# Editing a minibinder against the DRBM domain of Ribonuclease 3

Our target is the DRBM domain of Ribonuclease 3 from Treponema succinifaciens.

Here is the target sequence: NPASTLHELFQKKVIMEVRYEFNEYHDENGNPIWNCKAILEGYGTFEADNASKKQVKQDASLKLLKFIAK

And here is the starting minibinder: MTEEQAQQILTETLVLRVEVRQNPGLPPDIQRGIARIRIYKKILLEEKKTASPSLRRLIEIALTAINRVLELVARIRSQ

Co-folded model of the target and the binder:
């Protein structure tokens, strides 16, 4: 659970708190899609799209976590 | 291994990275952390062979973090 890993890193004062922005839109066939931006000061914004709101948070969080680990 | 275990290794490694950067003299507690992440690296490489896709992604992130710390330590020791 990448989002929980980011939260733990914040609790241990390794990073600042990650902020999440969610937006729903629809694809060309009318299917709902979620966008999530995982935002961390000093590291930037990491973005993902997924049909599942829960999964999109994890997708964006994983991108941020990969960047932090480098 | 579980995803939680891989996450714990990643977290410990990223904390150690901060500690190494702040304490380039590599005091004994940091030396013990370095030894521990070398052990973790061996475990993760083996576990990756049979890991589910989601666990494998976490393992690869943890290995990236470990290799970064070991590279940093090698630079410090070579100076």
């Amino acid at each position: 659970n990448p989002a929980s890993t980011l939260h733990e890193l914040f609790q241990k004062k390794v990073i600042m708190e990650v902020r999440y922005e969610f937006n729903e839109y629809h694809d060309e066939n009318g299917n709902p899609i979620w966008n999530c931006k995982a935002i961390l000061e000093g590291y930037g914004t990491f973005e993902a799209d997924n049909a599942s709101k829960k999964q999109v948070k994890q997708d964006a969080s994983l991108k941020l976590l990969k960047f932090i680990a480098k | 291994m579980t995803e939680e275990q891989a996450q714990q290794i990643l977290t410990e490694t990223l904390v150690l990275r901060v500690e190494v950067r702040q304490n380039p003299g590599l005091p004994p507690d940091i030396q013990r952390g370095i030894a521990r992440i070398r052990i973790y690296k061996k475990i993760l490489l083996e576990e990756k062979k049979t890991a589910s896709p989601s666990l494998r992604r976490l393992i690869e992130i943890a290995l990236t973090a470990i290799n970064r710390v070991l590279e940093l330590v090698a630079r410090i020791r070579s100076q």

Every structure and every change in binding that follows is a computational prediction, unconfirmed by measurement.

## E3K+Q7T+T64L

The E3K+Q7T+T64L candidate is predicted to leave this binder less able to bind the target. In the starting binder, Q7 on helix 1 hydrogen-bonds to the backbone of target N1, T64 on helix 3 rests against target K70, and E3 has no lasting contact. The candidate cannot be placed reliably on the target, so we cannot tell which edit does the harm. The start remains the parent sequence, our best design so far.

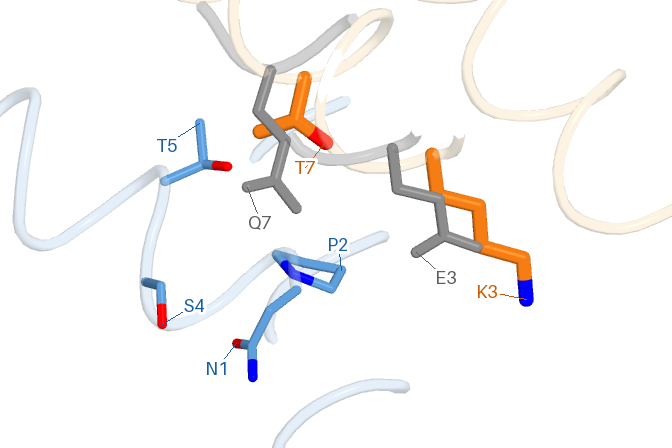
Binder edits Q7T and E3K appear with target N1, P2, S4 and T5, with old side chains gray, new ones orange and target residues blue. These views use one predicted model apiece and draw its polar contacts as dashes; the text follows the consensus of the predictions, so the two can differ.

## R57E

The R57E candidate's modelled grip on the target is much tighter than before. On binder helix 3, R57 only grazes target L62, whereas E57 lies against target K66 and forms a salt bridge with it. The likely explanation is charge, since a positive side chain near a lysine gives way to a negative one. We carry R57E forward.

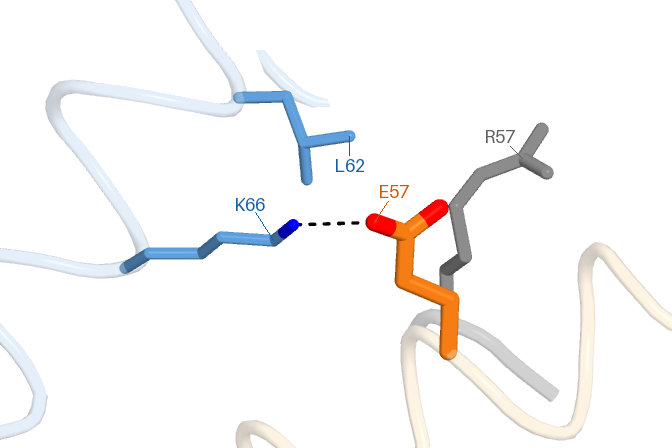
Binder edit R57E is shown with target L62 and K66.

## Q7F+T11R+Q31R

For the binder carrying Q7F+T11R+Q31R, predicted association with the target is strongly favored over the parent sequence. Binder Q7 by now only brushes target N1 and T5, while the F7 ring covers N1, P2, T5 and L65. Binder T11 touches target E8 and K12; R11 touches E8 and L9, with a salt bridge to E8. Position 31, on binder helix 2, has no stable contact either way.

The gain probably comes from helix 1, though we cannot divide the credit. Binder E57 loses its packing against target K66, yet all three edits go forward.

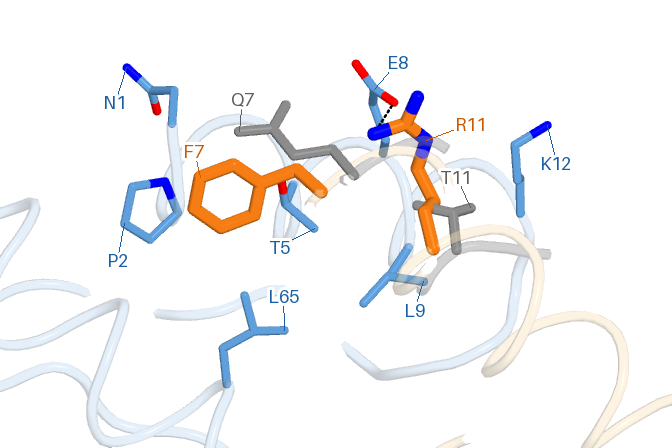
Binder edits T11R and Q7F are shown with target N1, P2, T5, E8, L9, K12 and L65.

## F7Q+A65W

As for F7Q+A65W, this candidate is expected to bind far more loosely. It gives up the binder ring that covers target N1, P2, T5 and L65. It also puts tryptophan on helix 3, where the binder's small A65 meets target A69. Lost packing and crowding are both plausible, but no dependable arrangement emerges to decide between them. We keep the parent sequence.

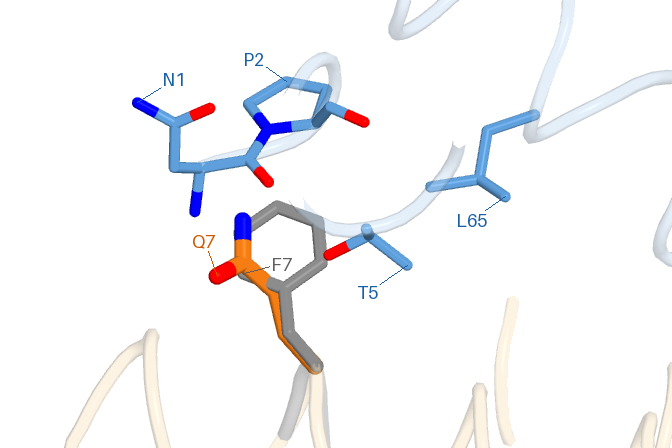
Binder edit F7Q is overlaid on the parent's pose, with target N1, P2, T5 and L65.

## F7S+V18F

Following F7S+V18F, computed binding to the target is sharply reduced. Binder S7 merely skims target T5, leaving the rest of the phenylalanine's patch behind. Farther along helix 1, F18 touches target V14, as V18 does. Binder R11 also loses target L9, and binder V15 loses target K12. A serine too small and polar for its site is a reasonable suspect, although F18 may contribute. Neither edit stays.

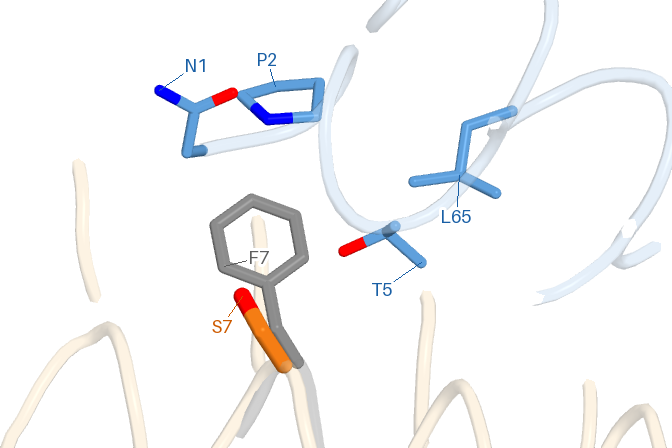
Binder edit F7S is shown with target N1, P2, T5 and L65.

## F7H+L10E+R11V

Following F7H+L10E+R11V, this binder is predicted to bind much more weakly. With no trustworthy structure for the complex, we reason from the parent sequence. Histidine makes binder position 7 more polar, glutamate puts a charge where binder L10 meets the nonpolar target L65, and valine cannot keep R11's salt bridge to target E8. Any of these could matter, and we drop them all.

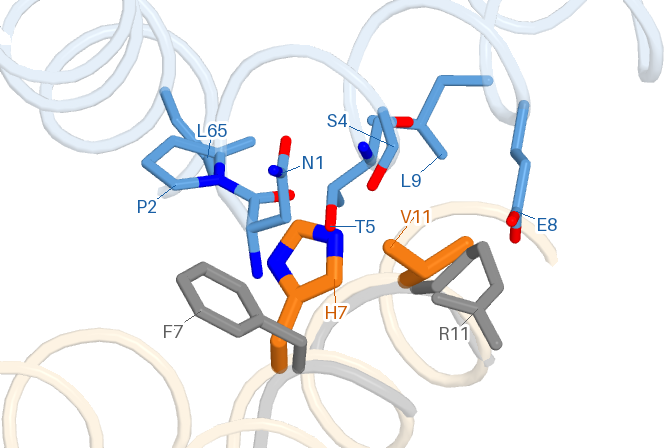
Binder edits R11V and F7H are overlaid on the parent's pose, with target N1, P2, S4, T5, E8, L9 and L65.

## R17I

The R17I edit is expected to leave this binder far less able to bind the target. From helix 1, binder R17 hydrogen-bonds to the backbone of target I68, A69 and K70. Isoleucine's side chain cannot donate such bonds, and it finds no lasting partner.

Elsewhere, binder F7, R11 and T64 lose their packing against target T5, L9 and K70, respectively, and R11 nears the like-charged target K12. Binder R68 gains a hydrogen bond to the backbone of target I68, apparently too little to compensate. R17 stays.

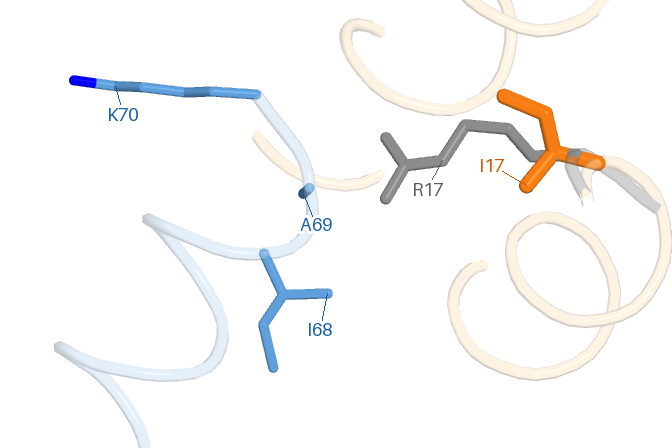
Binder edit R17I is shown with target I68, A69 and K70.

## L10D+V15I+T64Q

The L10D+V15I+T64Q candidate's computed grip on the target is much looser than before. In the parent sequence, L10 sits against target L65, V15 against target K12 and V14, and T64 against target K70. The candidate's own contacts are too uncertain to read. Burying aspartate beside a leucine should be costly, but the other edits add bulk at the interface and may share the blame. None is retained.

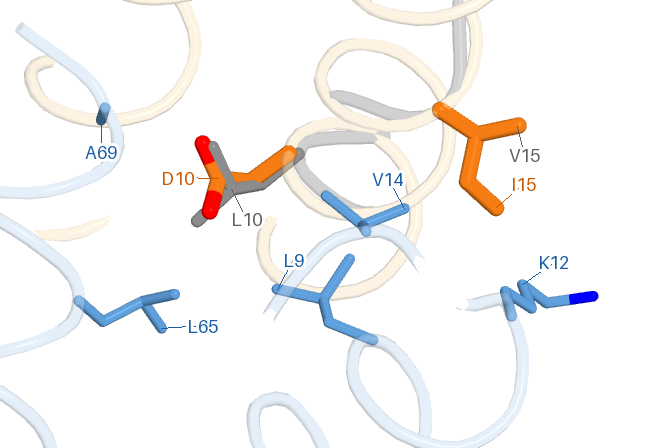
Binder edits V15I and L10D are overlaid on the parent's pose, with target L9, K12, V14, L65 and A69.

## F7L+R11T

For the binder carrying F7L+R11T, modelled association with the target is favored over the parent sequence. Binder L7 keeps target N1 and T5 but lets go of P2 and L65. Binder T11, the starting residue again, still touches target E8, without the salt bridge or the contact with L9.

So the contacts shrink, and they do not explain the improvement. We do learn that this pair of positions can manage without the aromatic ring and the salt bridge. Both edits enter the parent sequence.

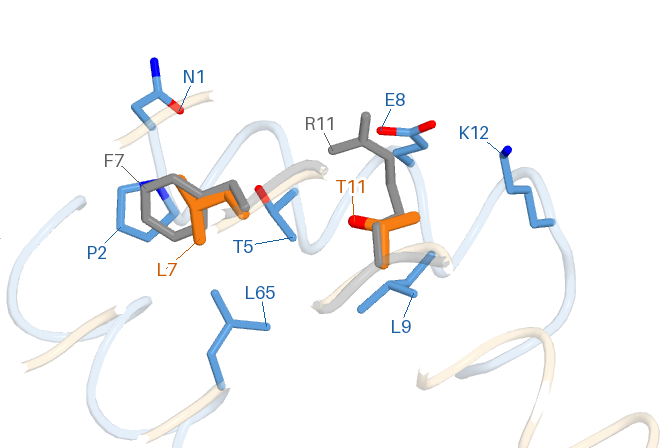
Binder edits F7L and R11T are shown with target N1, P2, T5, E8, L9, K12 and L65.

## I61V

Turning to I61V, we have a candidate predicted to bind about as well as the parent sequence. On helix 3, binder I61 lies against target L62 and K66, and the shorter valine keeps only K66. Meanwhile, binder E57 settles against target L62 and K66, and binder T11 picks up target K12, which may offset the loss. With no clear gain, we keep I61.

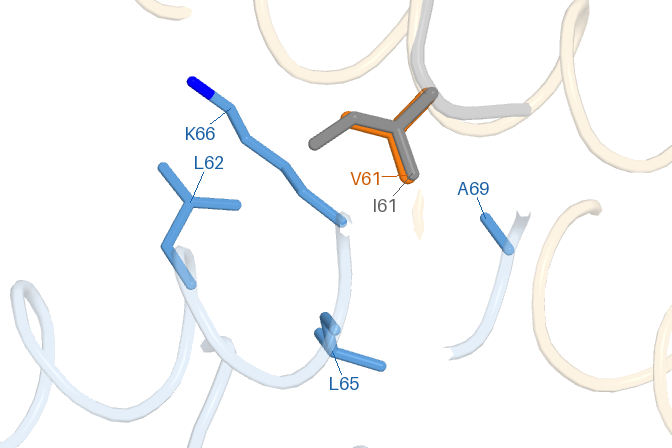
Binder edit I61V is shown with target L62, L65, K66 and A69.

## R17L

Following R17L, predicted binding to the target is greatly reduced. In this parent sequence, R17 hydrogen-bonds to the backbone of target I68 and A69; leucine makes no persistent contact. Binder T64 and A65 also come away from target K70 and A69. Binder T11 gains target L9, and binder R68 bonds to the backbone of target I68, but these seem poor substitutes for the arginine's hold on the end of the domain. We leave R17 in place.

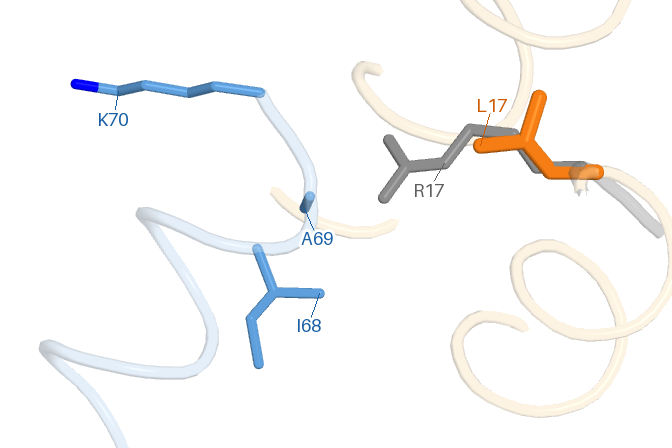
Binder edit R17L is shown with target I68, A69 and K70.

## I61E

Following I61E, this binder is expected to bind much more weakly. You might think glutamate would suit target K66, as it does from binder position 57. But binder I61 also lies against target L62, and a charge here may have to shed water in a largely nonpolar spot. That fits the tolerance for valine, though it remains an inference, since the candidate has no reliable bound structure. The parent sequence stands.

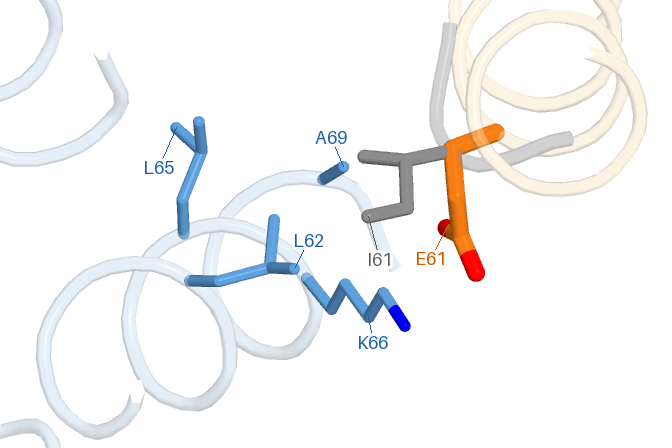
Binder edit I61E is overlaid on the parent's pose, with target L62, L65, K66 and A69.

## R17V

The R17V edit is predicted to leave this binder less able to bind the target. Valine makes no stable contact, so R17's bonds to target I68 and A69 disappear, and binder T64 and A65 again lose their partners. Binder E4 and R68 gain hydrogen bonds to the backbone of target N1 and I68, respectively. The E4 bond might be why the setback is milder than with leucine. Still, we keep the arginine.

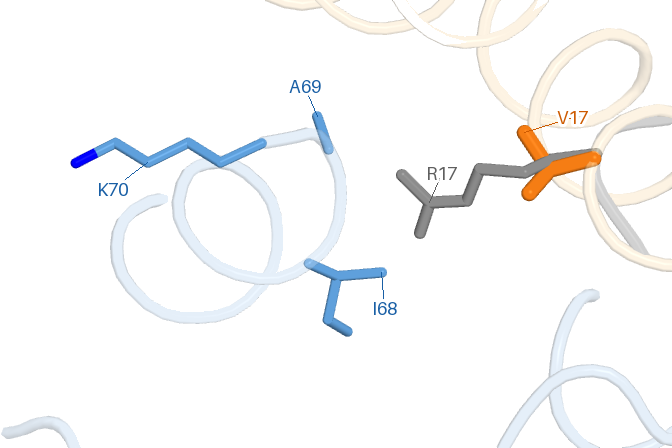
Binder edit R17V is shown with target I68, A69 and K70.

## R17Y+R68D

The R17Y+R68D candidate's modelled grip on the target is far looser than before. It removes binder R17, with its backbone hydrogen bonds, and binder R68 on helix 3, which only brushes target A69 and K70. Recall that R68 bonds to target I68 in the other candidates lacking R17. Aspartate may remove that fallback, but the complex is too uncertain to confirm this. We take neither edit.

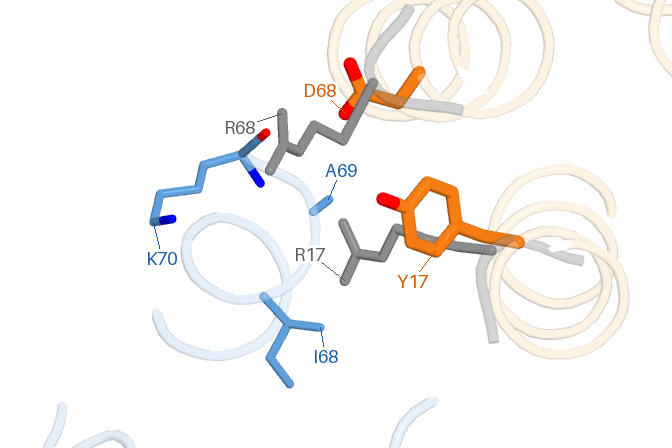
Binder edits R17Y and R68D are overlaid on the parent's pose, with target I68, A69 and K70.

## L10S+L58G

For the binder carrying L10S+L58G, computed association with the target is strongly disfavored relative to the parent sequence. Binder L10 rests against target L65, while binder L58 hardly reaches target L62. Serine offers little nonpolar surface, and glycine may destabilize helix 3. The candidate has no convincing placement on the target, so both explanations stay open, and both leucines remain.

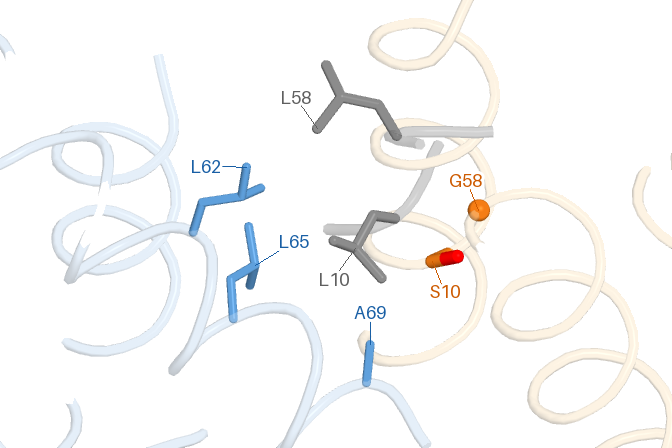
Binder edits L10S and L58G are overlaid on the parent's pose, with target L62, L65 and A69.

## R68K

As for R68K, this candidate is expected to bind much like the parent sequence. Binder R68 has only glancing contact with target A69 and K70, and K68 has none that persists. The charge is preserved, and with binder R17 in place this position seems to contribute little. We keep R68.

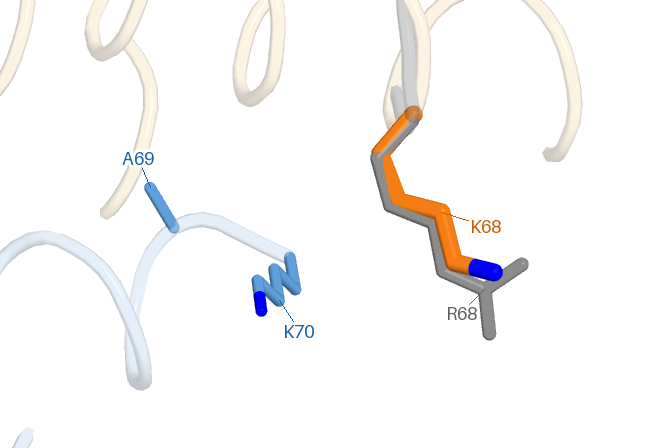
Binder edit R68K is shown with target A69 and K70.

## The resulting design and what the target wants

The best design overall comes from the F7L+R11T candidate. Relative to the start it carries Q7L+Q31R+R57E, and it is predicted to bind far better, with a confidently modelled interface.

Here is its sequence: MTEEQALQILTETLVLRVEVRQNPGLPPDIRRGIARIRIYKKILLEEKKTASPSLRELIEIALTAINRVLELVARIRSQ

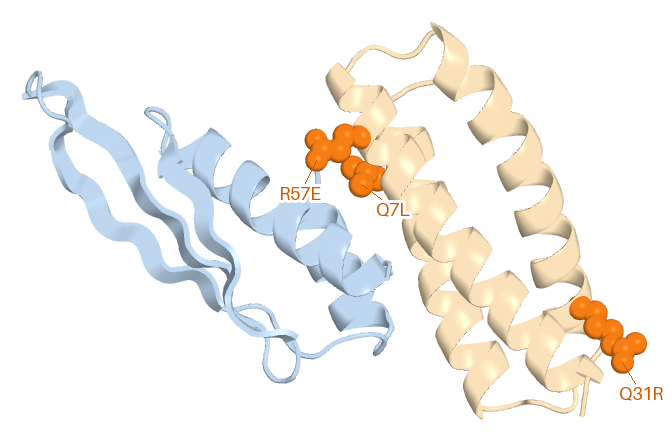
The whole final complex is shown with the target pale blue, the binder pale orange and side chains that differ from the start as orange spheres.

So what do the predictions favor? On binder helix 1, they favor arginine at 17, reaching the backbone of target I68 and A69. They favor a sizeable nonpolar residue at 7, against target N1 and T5, and leucine at 10, against target L65, though neither position is ever edited alone. Binder L7 with T11, which touches target E8, is preferred to F7 with R11. Binder L14, V15 and V18 complete this face, against target L9, I68, K12 and V14.

On binder helix 3, they favor isoleucine or valine at 61, beside target K66, while T64 and the small A65 meet target K70 and A69. Glutamate is strongly preferred to arginine at binder position 57, although its salt bridge is not among the final design's steady contacts. Binder position 68 accepts arginine or lysine, and R31 has no demonstrated role.

The predictions argue most directly against replacing binder R17 with an aliphatic residue or putting glutamate at 61. With less certainty, because the edits come in groups, they also discourage polar residues at binder positions 7 and 10, and extra bulk at 64 and 65.